Interviewer: The target is the bacterial ribosome maturation factor RimM: MGLIIYGRITKAHGLSGGLKLSPFSRRPESLNSIERIYIETVPGQEPAGFDITECRFDKGSAIIYLERIETFDEAEKLIGRNVYIDKSELPELEEGEYYWFDLIGLETYTEDGRYVGRVEGLIDRALQSVLVVKDGVKEALIPLSEPIIKEINLKESKIIISPIEGLLTED

The starting binder is: DEYSALIIVKKLQEIYNELLEILNELRERAKKTKNKKTKRKLEKKISILSPIAYIISEILYLIMKLFGDELFRRVKV

Modelled complex:
């Protein structure tokens, strides 16, 4: 199970188990595609899963209701607890679209097998984003464009590129 | 910077998930064993590792409080 930290419960809401959830993204509308959240109900134990039964948005937060949390007393015990989601619950992205967290850490190779480095950052641009790929003191700025990016393989944690002349540093 | 924070969060998430798997295995073994000495040994390991999982969870919170917007950012090729 691949849990990703999503937010924190900040308040109890009402008398019927409502909870104020503050997502770290400040975009609570992502909850529209999320059916189940995981809450660290006991510190240091595996987060417990709860189905969302009702959700209302309030700017950067949401008021949510969960199965098995139906009273103020039950809700109050969850104030200050971290909320996680399963990575599989994230909305499917369009073809060619990736999350930043999936690209960070990928190993980058040329088509002929030369190791270029690991993705350690991104430069976000309106027209074209750029990967910051490092191998020790060497740094390559790899445009995220189809002529250069040949494959992004998340299963194998690899990116395959076809660099244009001058893109990479020679040893 | 925000890229360094994202790398740290990604690594901490991986460690957190792995530690939870270890703790779950230890807890299941502790429930099933009939040997009191083995049970106490397992519970001692749990008592040491469980606070570590909690600390990692709190470090994740603190970093995400400052840089959380980046976790769900998207980019298109």
């Amino acid at each position: 199970m691949g849990l990703i930290i999503y937010g924190r419960i900040t308040k109890a809401h009402g008398l019927s188990g409502g909870l104020k959830l503050s997502p770290f993204s400040r975009r609570p509308e992502s909850l529209n595609s999320i059916e189940r959240i995981y809450i660290e109900t006991v510190p240091g134990q595996e987060p417990a899963g709860f189905d969302i039964t009702e959700c209302r948005f309030d700017k950067g937060s949401a008021i949510i209701y969960l199965e098995r949390i139906e009273t103020f007393d039950e809700a109050e015990k969850l104030i200050g607890r971290n909320v996680y989601i399963d990575k599989s619950e994230l909305p499917e992205l369009e073809e060619g679209e990736y999350y930043w967290f999936d690209l960070i850490g990928l190993e980058t190779y040329t088509e002929d097998g030369r190791y270029v480095g690991r993705v350690e950052g991104l430069i976000d641009r309106a027209l074209q984003s750029v990967l910051v790929v490092k191998d020790g003191v060497k740094e390559a700025l790899i445009p995220l464009s189809e002529p250069i990016i040949k494959e992004i393989n998340l299963k194998e944690s690899k990116i395959i590129i076809s660099p244009i002349e001058g893109l990479l540093t020679e040893d | 910077d925000e890229y360094s924070a994202l790398i740290i969060v990604k690594k901490l998430q991986e460690i957190y998930n792995e530690l939870l798997e270890i703790l779950n295995e230890l807890r299941e073994r502790a429930k099933k064993t009939k040997n009191k000495k083995t049970k106490r040994k397992l519970e001692k390991k749990i008592s040491i590792l469980s606070p570590i999982a909690y600390i990692i969870s709190e470090i994740l919170y603190l970093i995400m409080k400052l840089f959380g917007d980046e976790l769900f950012r998207r980019v298109k090729v």

Designer: Every structure and outcome here is a computed prediction, not a measurement.

Interviewer: The first trial is Q13A+S57H. Binder Q13 rests on target I4, and binder S57 hydrogen-bonds to target E40, N82 and Y84. Does predicted binding go up, go down or stay flat?

Designer: Far down, with no reliable placement of the binder. Histidine may be too bulky for serine's polar niche, though the shortened residue 13 could also be responsible.

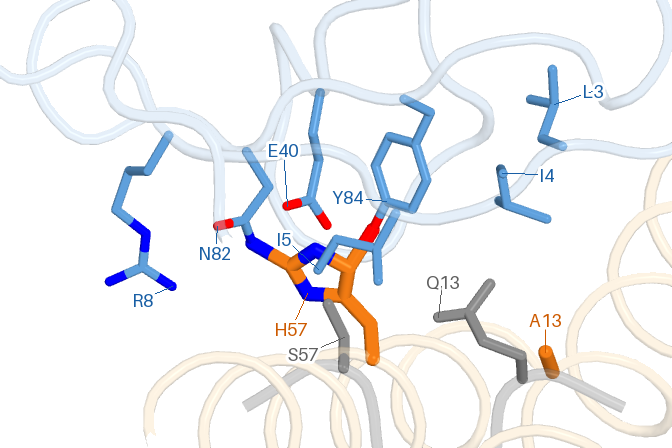
Q13A+S57H near target I4, E40, N82 and Y84, with old side chains gray, new ones orange and target residues blue. Only one of the repeated predictions is pictured each time, with dashes for its possible hydrogen bonds; the discussion ignores those that don't recur across predictions.

Interviewer: In Y16V+R27Y+E58D, the old residues touch target Y84, hydrogen-bond to target G44's backbone and form a salt bridge with target R8, respectively. What is the impact?

Designer: Predicted binding strength drops sharply. The model again finds no convincing arrangement, so no substitution can be singled out.

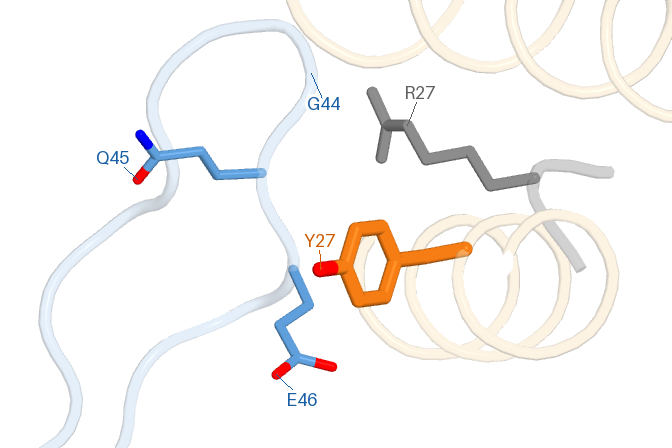
R27Y near target G44, Q45 and E46.

Interviewer: Binder K76 forms a salt bridge with target E94. True or false: K76R changes predicted binding very little.

Designer: True. Arginine keeps the bridge, so either positive side chain seems to serve. The parent sequence, our best so far, stays.

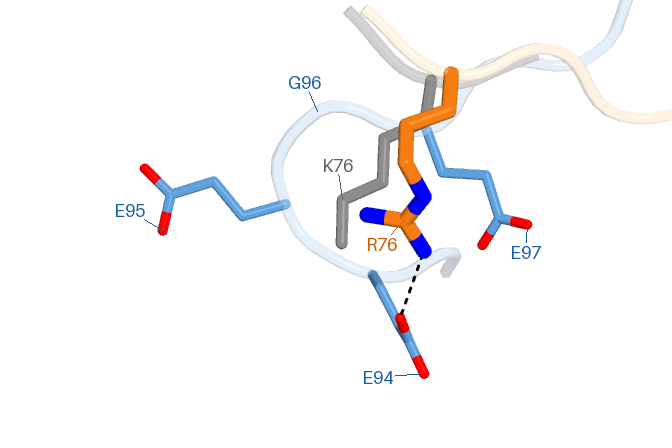
K76R near target E94 and E97.

Interviewer: Binder I7 lies against target I104 and E120, E21 grazes target M1, and E58 pairs with target R8. What would you anticipate from I7L+E21Q+E58T?

Designer: Essentially no predicted change. Leucine keeps isoleucine's contacts and adds target R118. Threonine gives up the salt bridge, which therefore looks dispensable.

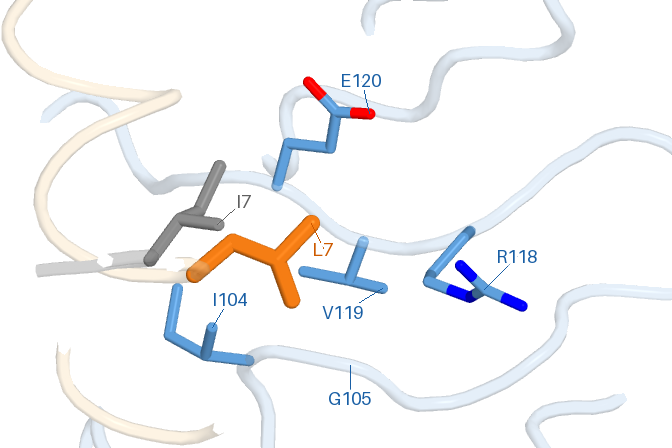
I7L near target I104, R118 and E120.

Interviewer: L20K+E58R replaces a leucine touching target P47, along with that same glutamate. Does it retain less predicted affinity than the parent sequence?

Designer: Yes, much less. K20 reaches target L3, E46 and P47, while R58 finds no stable partner. Arginine may be repelled by target R8, or lysine's charge may sit poorly beside nonpolar L3 and P47.

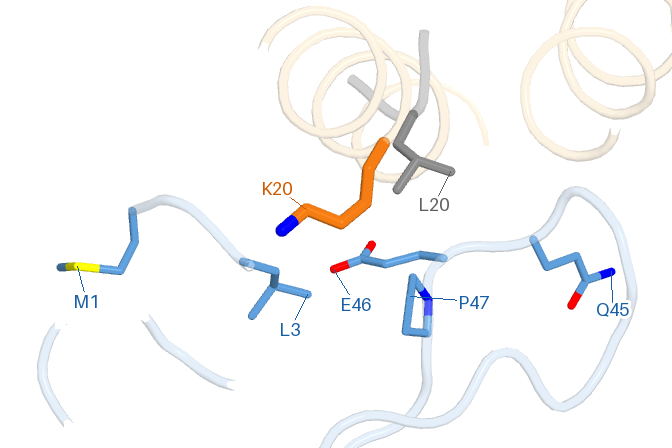
L20K near target L3, E46 and P47.

Interviewer: In I7F+N17F, I7 contacts target I104 and E120, and N17 hydrogen-bonds to target L3's backbone. Is the effect positive, negative or null?

Designer: Positive in the prediction, and this becomes the parent sequence. F7 keeps the same neighbors, while F17 spreads over target L3, P47 and Y84. Covering that nonpolar patch plausibly outweighs the lost hydrogen bond, though neither substitution is tested alone.

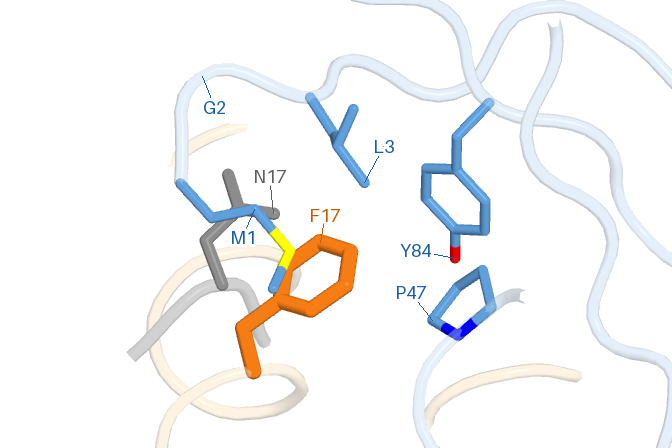
N17F near target L3, P47 and Y84.

Interviewer: Next is Y54V+R73K+K76R. Binder Y54 touches target P43, R73 makes a backbone hydrogen bond with target W100, and K76 pairs with target E94. Up, down or flat?

Designer: Predicted binding goes up, and all three carry forward. Each keeps its partner, so their contacts don't explain the gain. K76R alone was neutral, which hints at the other two.

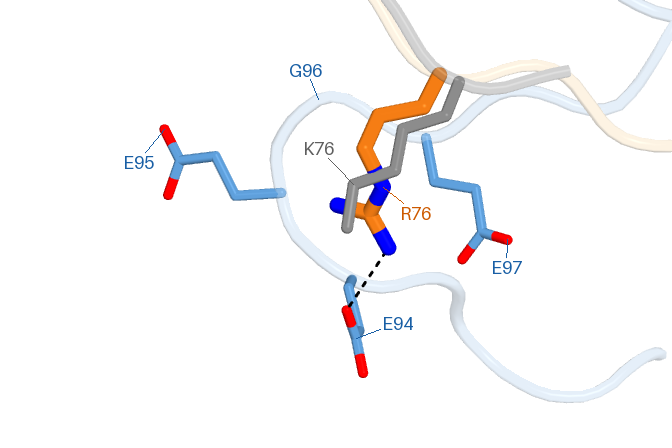
K76R near target E94 and E97.

Interviewer: Binder R74 lies along target L93, E97 and Y99. How does R74E affect binding strength?

Designer: It is predicted to be unaffected. Glutamate still touches L93 and Y99, despite its like charge near E97. Packing probably matters more here than charge.

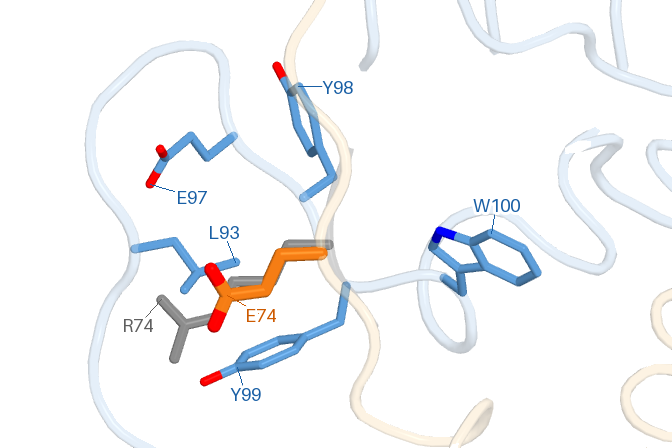
R74E near target L93, E97 and Y99.

Interviewer: Binder R27 hydrogen-bonds to target G44, and F72 nestles among target Y6, S25 and L90. True or false: R27V+F72Y makes little difference.

Designer: False; predicted binding deteriorates. Valine loses touch with the target, while tyrosine adds a hydrogen bond to target I5's backbone. Losing arginine's bond could cost something, as could burying a hydroxyl.

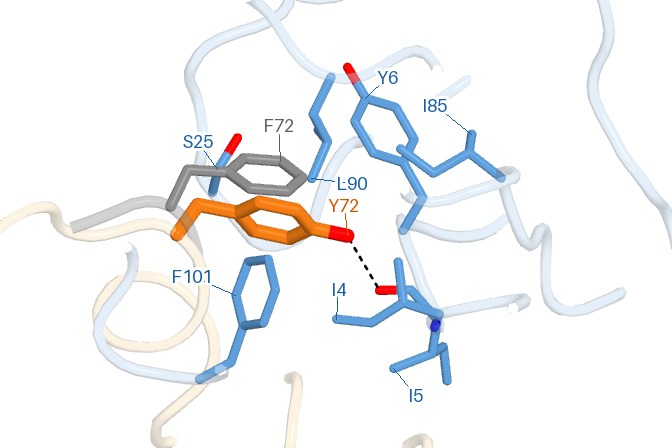
F72Y near target I5, Y6, S25 and L90.

Interviewer: What about R74P+V75I? R74 contacts target L93, E97 and Y99. V75 pairs backbones with target Y98 and touches W100, L122 and L144.

Designer: I expect essentially no change in binding. Proline loses Y99, and isoleucine trades L144 for target L103. The backbone bond to Y98 survives, which may explain the tolerance.

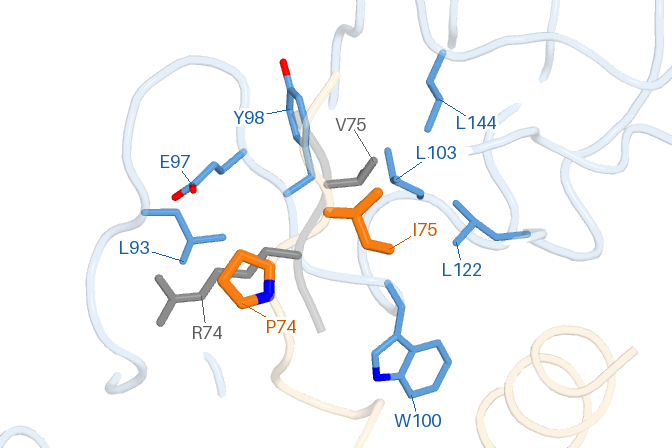
R74P+V75I near target L93, E97, Y98 and L103.

Interviewer: F17V+V75Y alters that valine and the ring covering target L3, P47 and Y84. Is less affinity retained?

Designer: Yes, far less is predicted. V17 no longer reaches the patch, while Y75 keeps the backbone bond and extends to target L103 and S129. I suspect the uncovered patch, but tyrosine could also crowd its site.

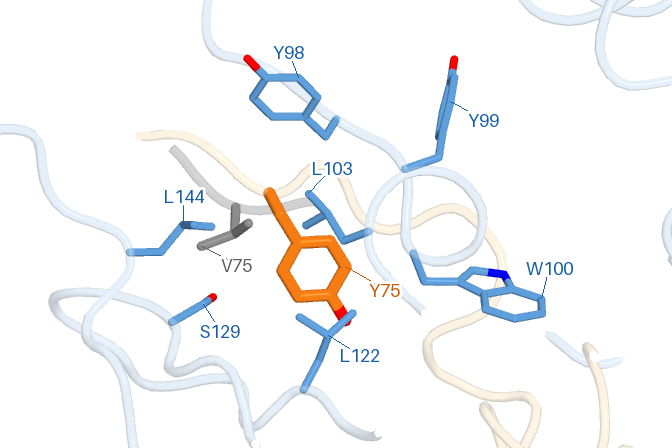
V75Y near target Y98, W100, L103 and S129.

Interviewer: Now K10Y+Y16H+E58Y. Binder K10 hydrogen-bonds to the backbone of target F101 and I104, Y16 to target E40, and E58 pairs with target R8. Positive, negative or null?

Designer: Null, by prediction. Y10 exchanges hydrogen bonds for packing on target I104 and G105, and H16 keeps the E40 bond. Y58 only brushes R8, again suggesting that bridge is optional.

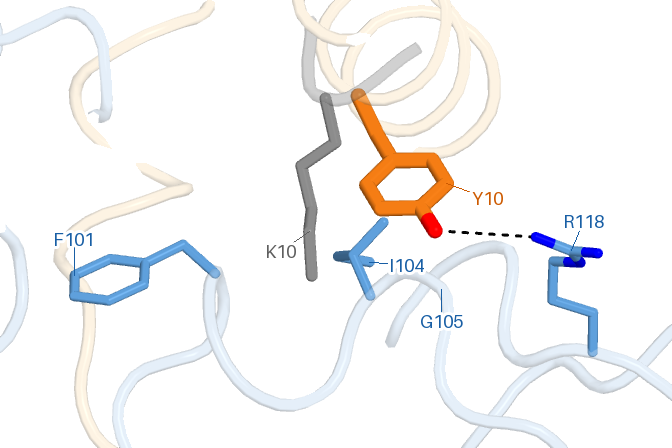
K10Y near target F101, I104 and G105.

Interviewer: Binder M64 sits against target I5 and F24. Which way does M64R move binding?

Designer: Steeply down, in the model. Arginine touches the same two residues, but probably pays heavily for bringing a charge into a hydrophobic site.

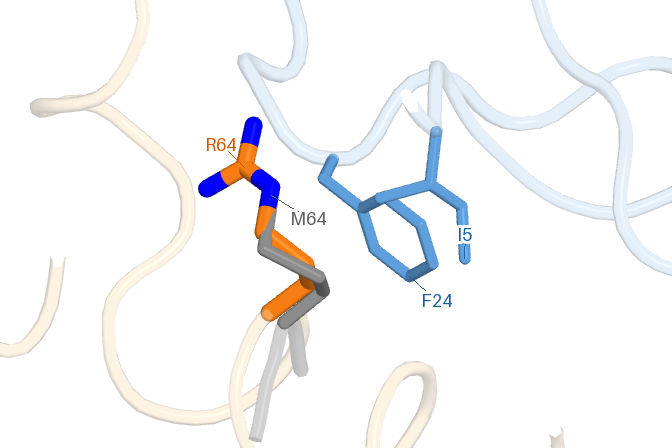
M64R near target I5 and F24.

Interviewer: In E21D+K73Y+V75S, E21 skims target E46, while K73 and V75 pair backbones with target W100 and Y98. What is the impact?

Designer: Predicted strength holds level. Both backbone bonds persist, and serine hydrogen-bonds to target W100 and S129, perhaps offsetting lost packing. D21 sits near the like-charged E46 without an evident penalty.

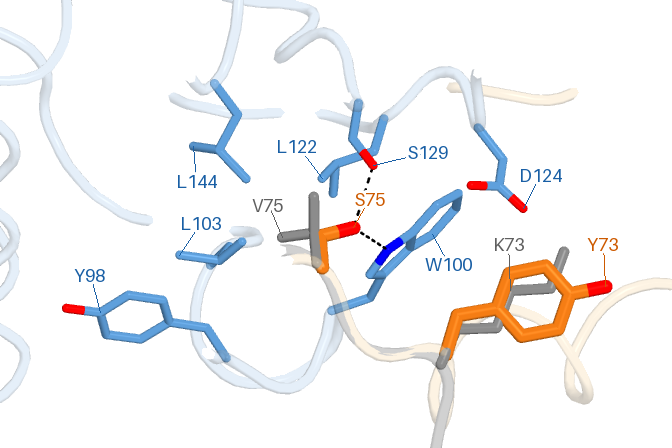
K73Y+V75S near target Y98, W100 and S129.

Interviewer: Binder Y16 hydrogen-bonds to target E40. True or false: Y16H alone barely changes predicted binding.

Designer: True. Histidine keeps that bond, so a smaller polar ring appears sufficient.

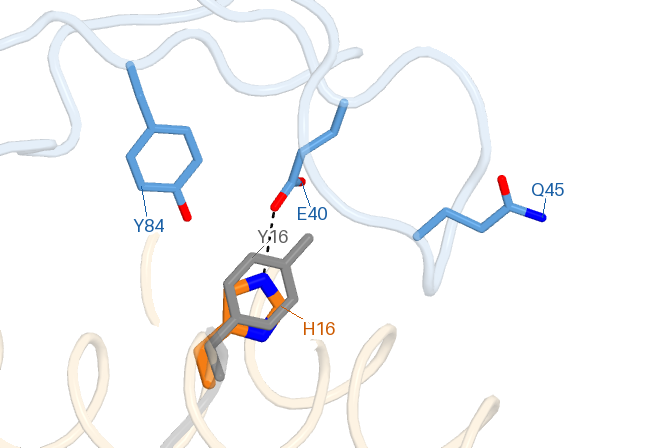
Y16H near target E40 and Y84.

Interviewer: Binder Y61 leans on target R8 and F24, and F72 on target Y6, S25 and L90. What would you anticipate from Y61S+F72Y?

Designer: A predicted decline. Serine hydrogen-bonds to R8 but leaves F24, and Y72 again bonds to target I5. Both designs with F72Y fall behind, although the missing ring at 61 could explain this one.

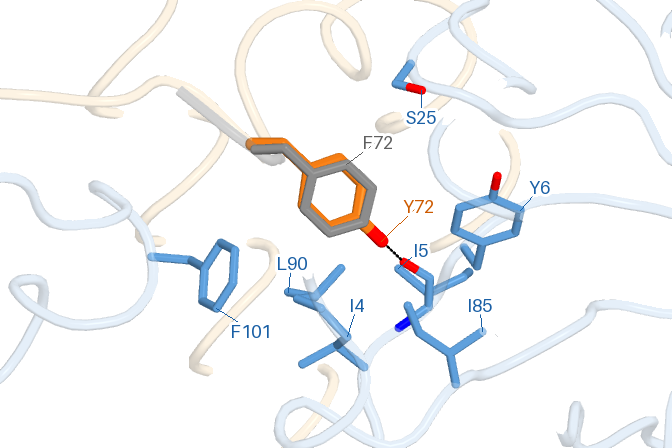
F72Y near target I5, Y6, S25 and L90.

Interviewer: L23Q+Y61R+F72W replaces those same two rings and a leucine that scarcely meets target G44. Does it retain less affinity?

Designer: Yes, the predicted loss is large. Q23 hydrogen-bonds to G44 and W72 touches more of its pocket, but R61 leaves target F24 and sits beside positive target R8. Repulsion or an oversized tryptophan could be responsible.

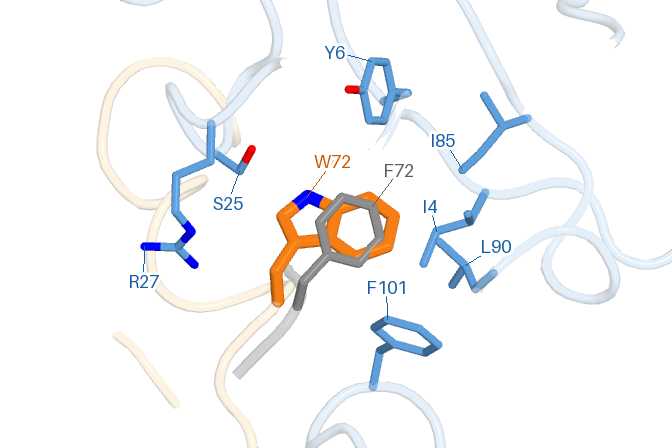
F72W near target I4, Y6, I85, L90 and F101.

Interviewer: M64L changes the methionine against target I5 and F24. Is the effect positive, negative or null?

Designer: Positive for predicted affinity, so it is kept. Leucine has the same partners, and binder Y3 gains contact with target W100 and L122. A less flexible hydrophobic side chain may fit better, consistent with arginine's poor showing.

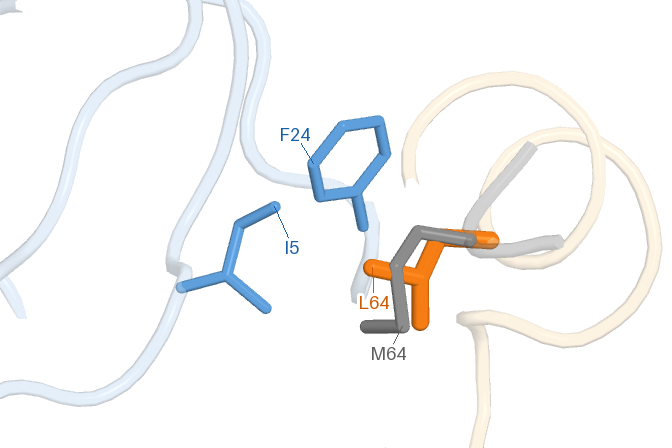
M64L near target I5 and F24.

Interviewer: Which design is best overall?

Designer: The one carrying I7F+N17F+Y54V+M64L+R73K+K76R, predicted to bind far better than the start: DEYSALFIVKKLQEIYFELLEILNELRERAKKTKNKKTKRKLEKKISILSPIAVIISEILYLILKLFGDELFKRVRV

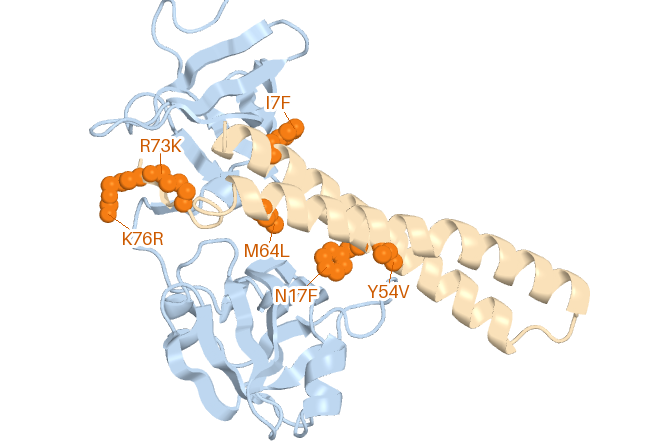
The final complex, with the target pale blue, the binder pale orange and substituted side chains as orange spheres.

Interviewer: What does this target want from a binder?

Designer: The predictions favor nonpolar side chains on its hydrophobic patches. The clearest case is leucine at binder 64, against target I5 and F24. Evidence from combined substitutions supports phenylalanine at 17 over target L3, P47 and Y84, phenylalanine at 72 by target Y6 and L90, and tyrosine at 61 against target R8 and F24. Position 7 accepts several hydrophobic residues beside target I104.

Binder 73, 75 and 77 pair backbones with target W100, Y98 and G96, and 73 through 75 tolerate varied side chains. Among polar contacts, the predictions favor keeping a small serine at 57, a hydrogen-bonding ring at 16 and arginine at 27, though their individual importance is unresolved.

They disfavor arginine at 64 and, less certainly, positive charge at 58 or 61 near target R8, a small residue at 17, and tyrosine or tryptophan at 72. Extra contacts alone don't guarantee stronger predicted binding.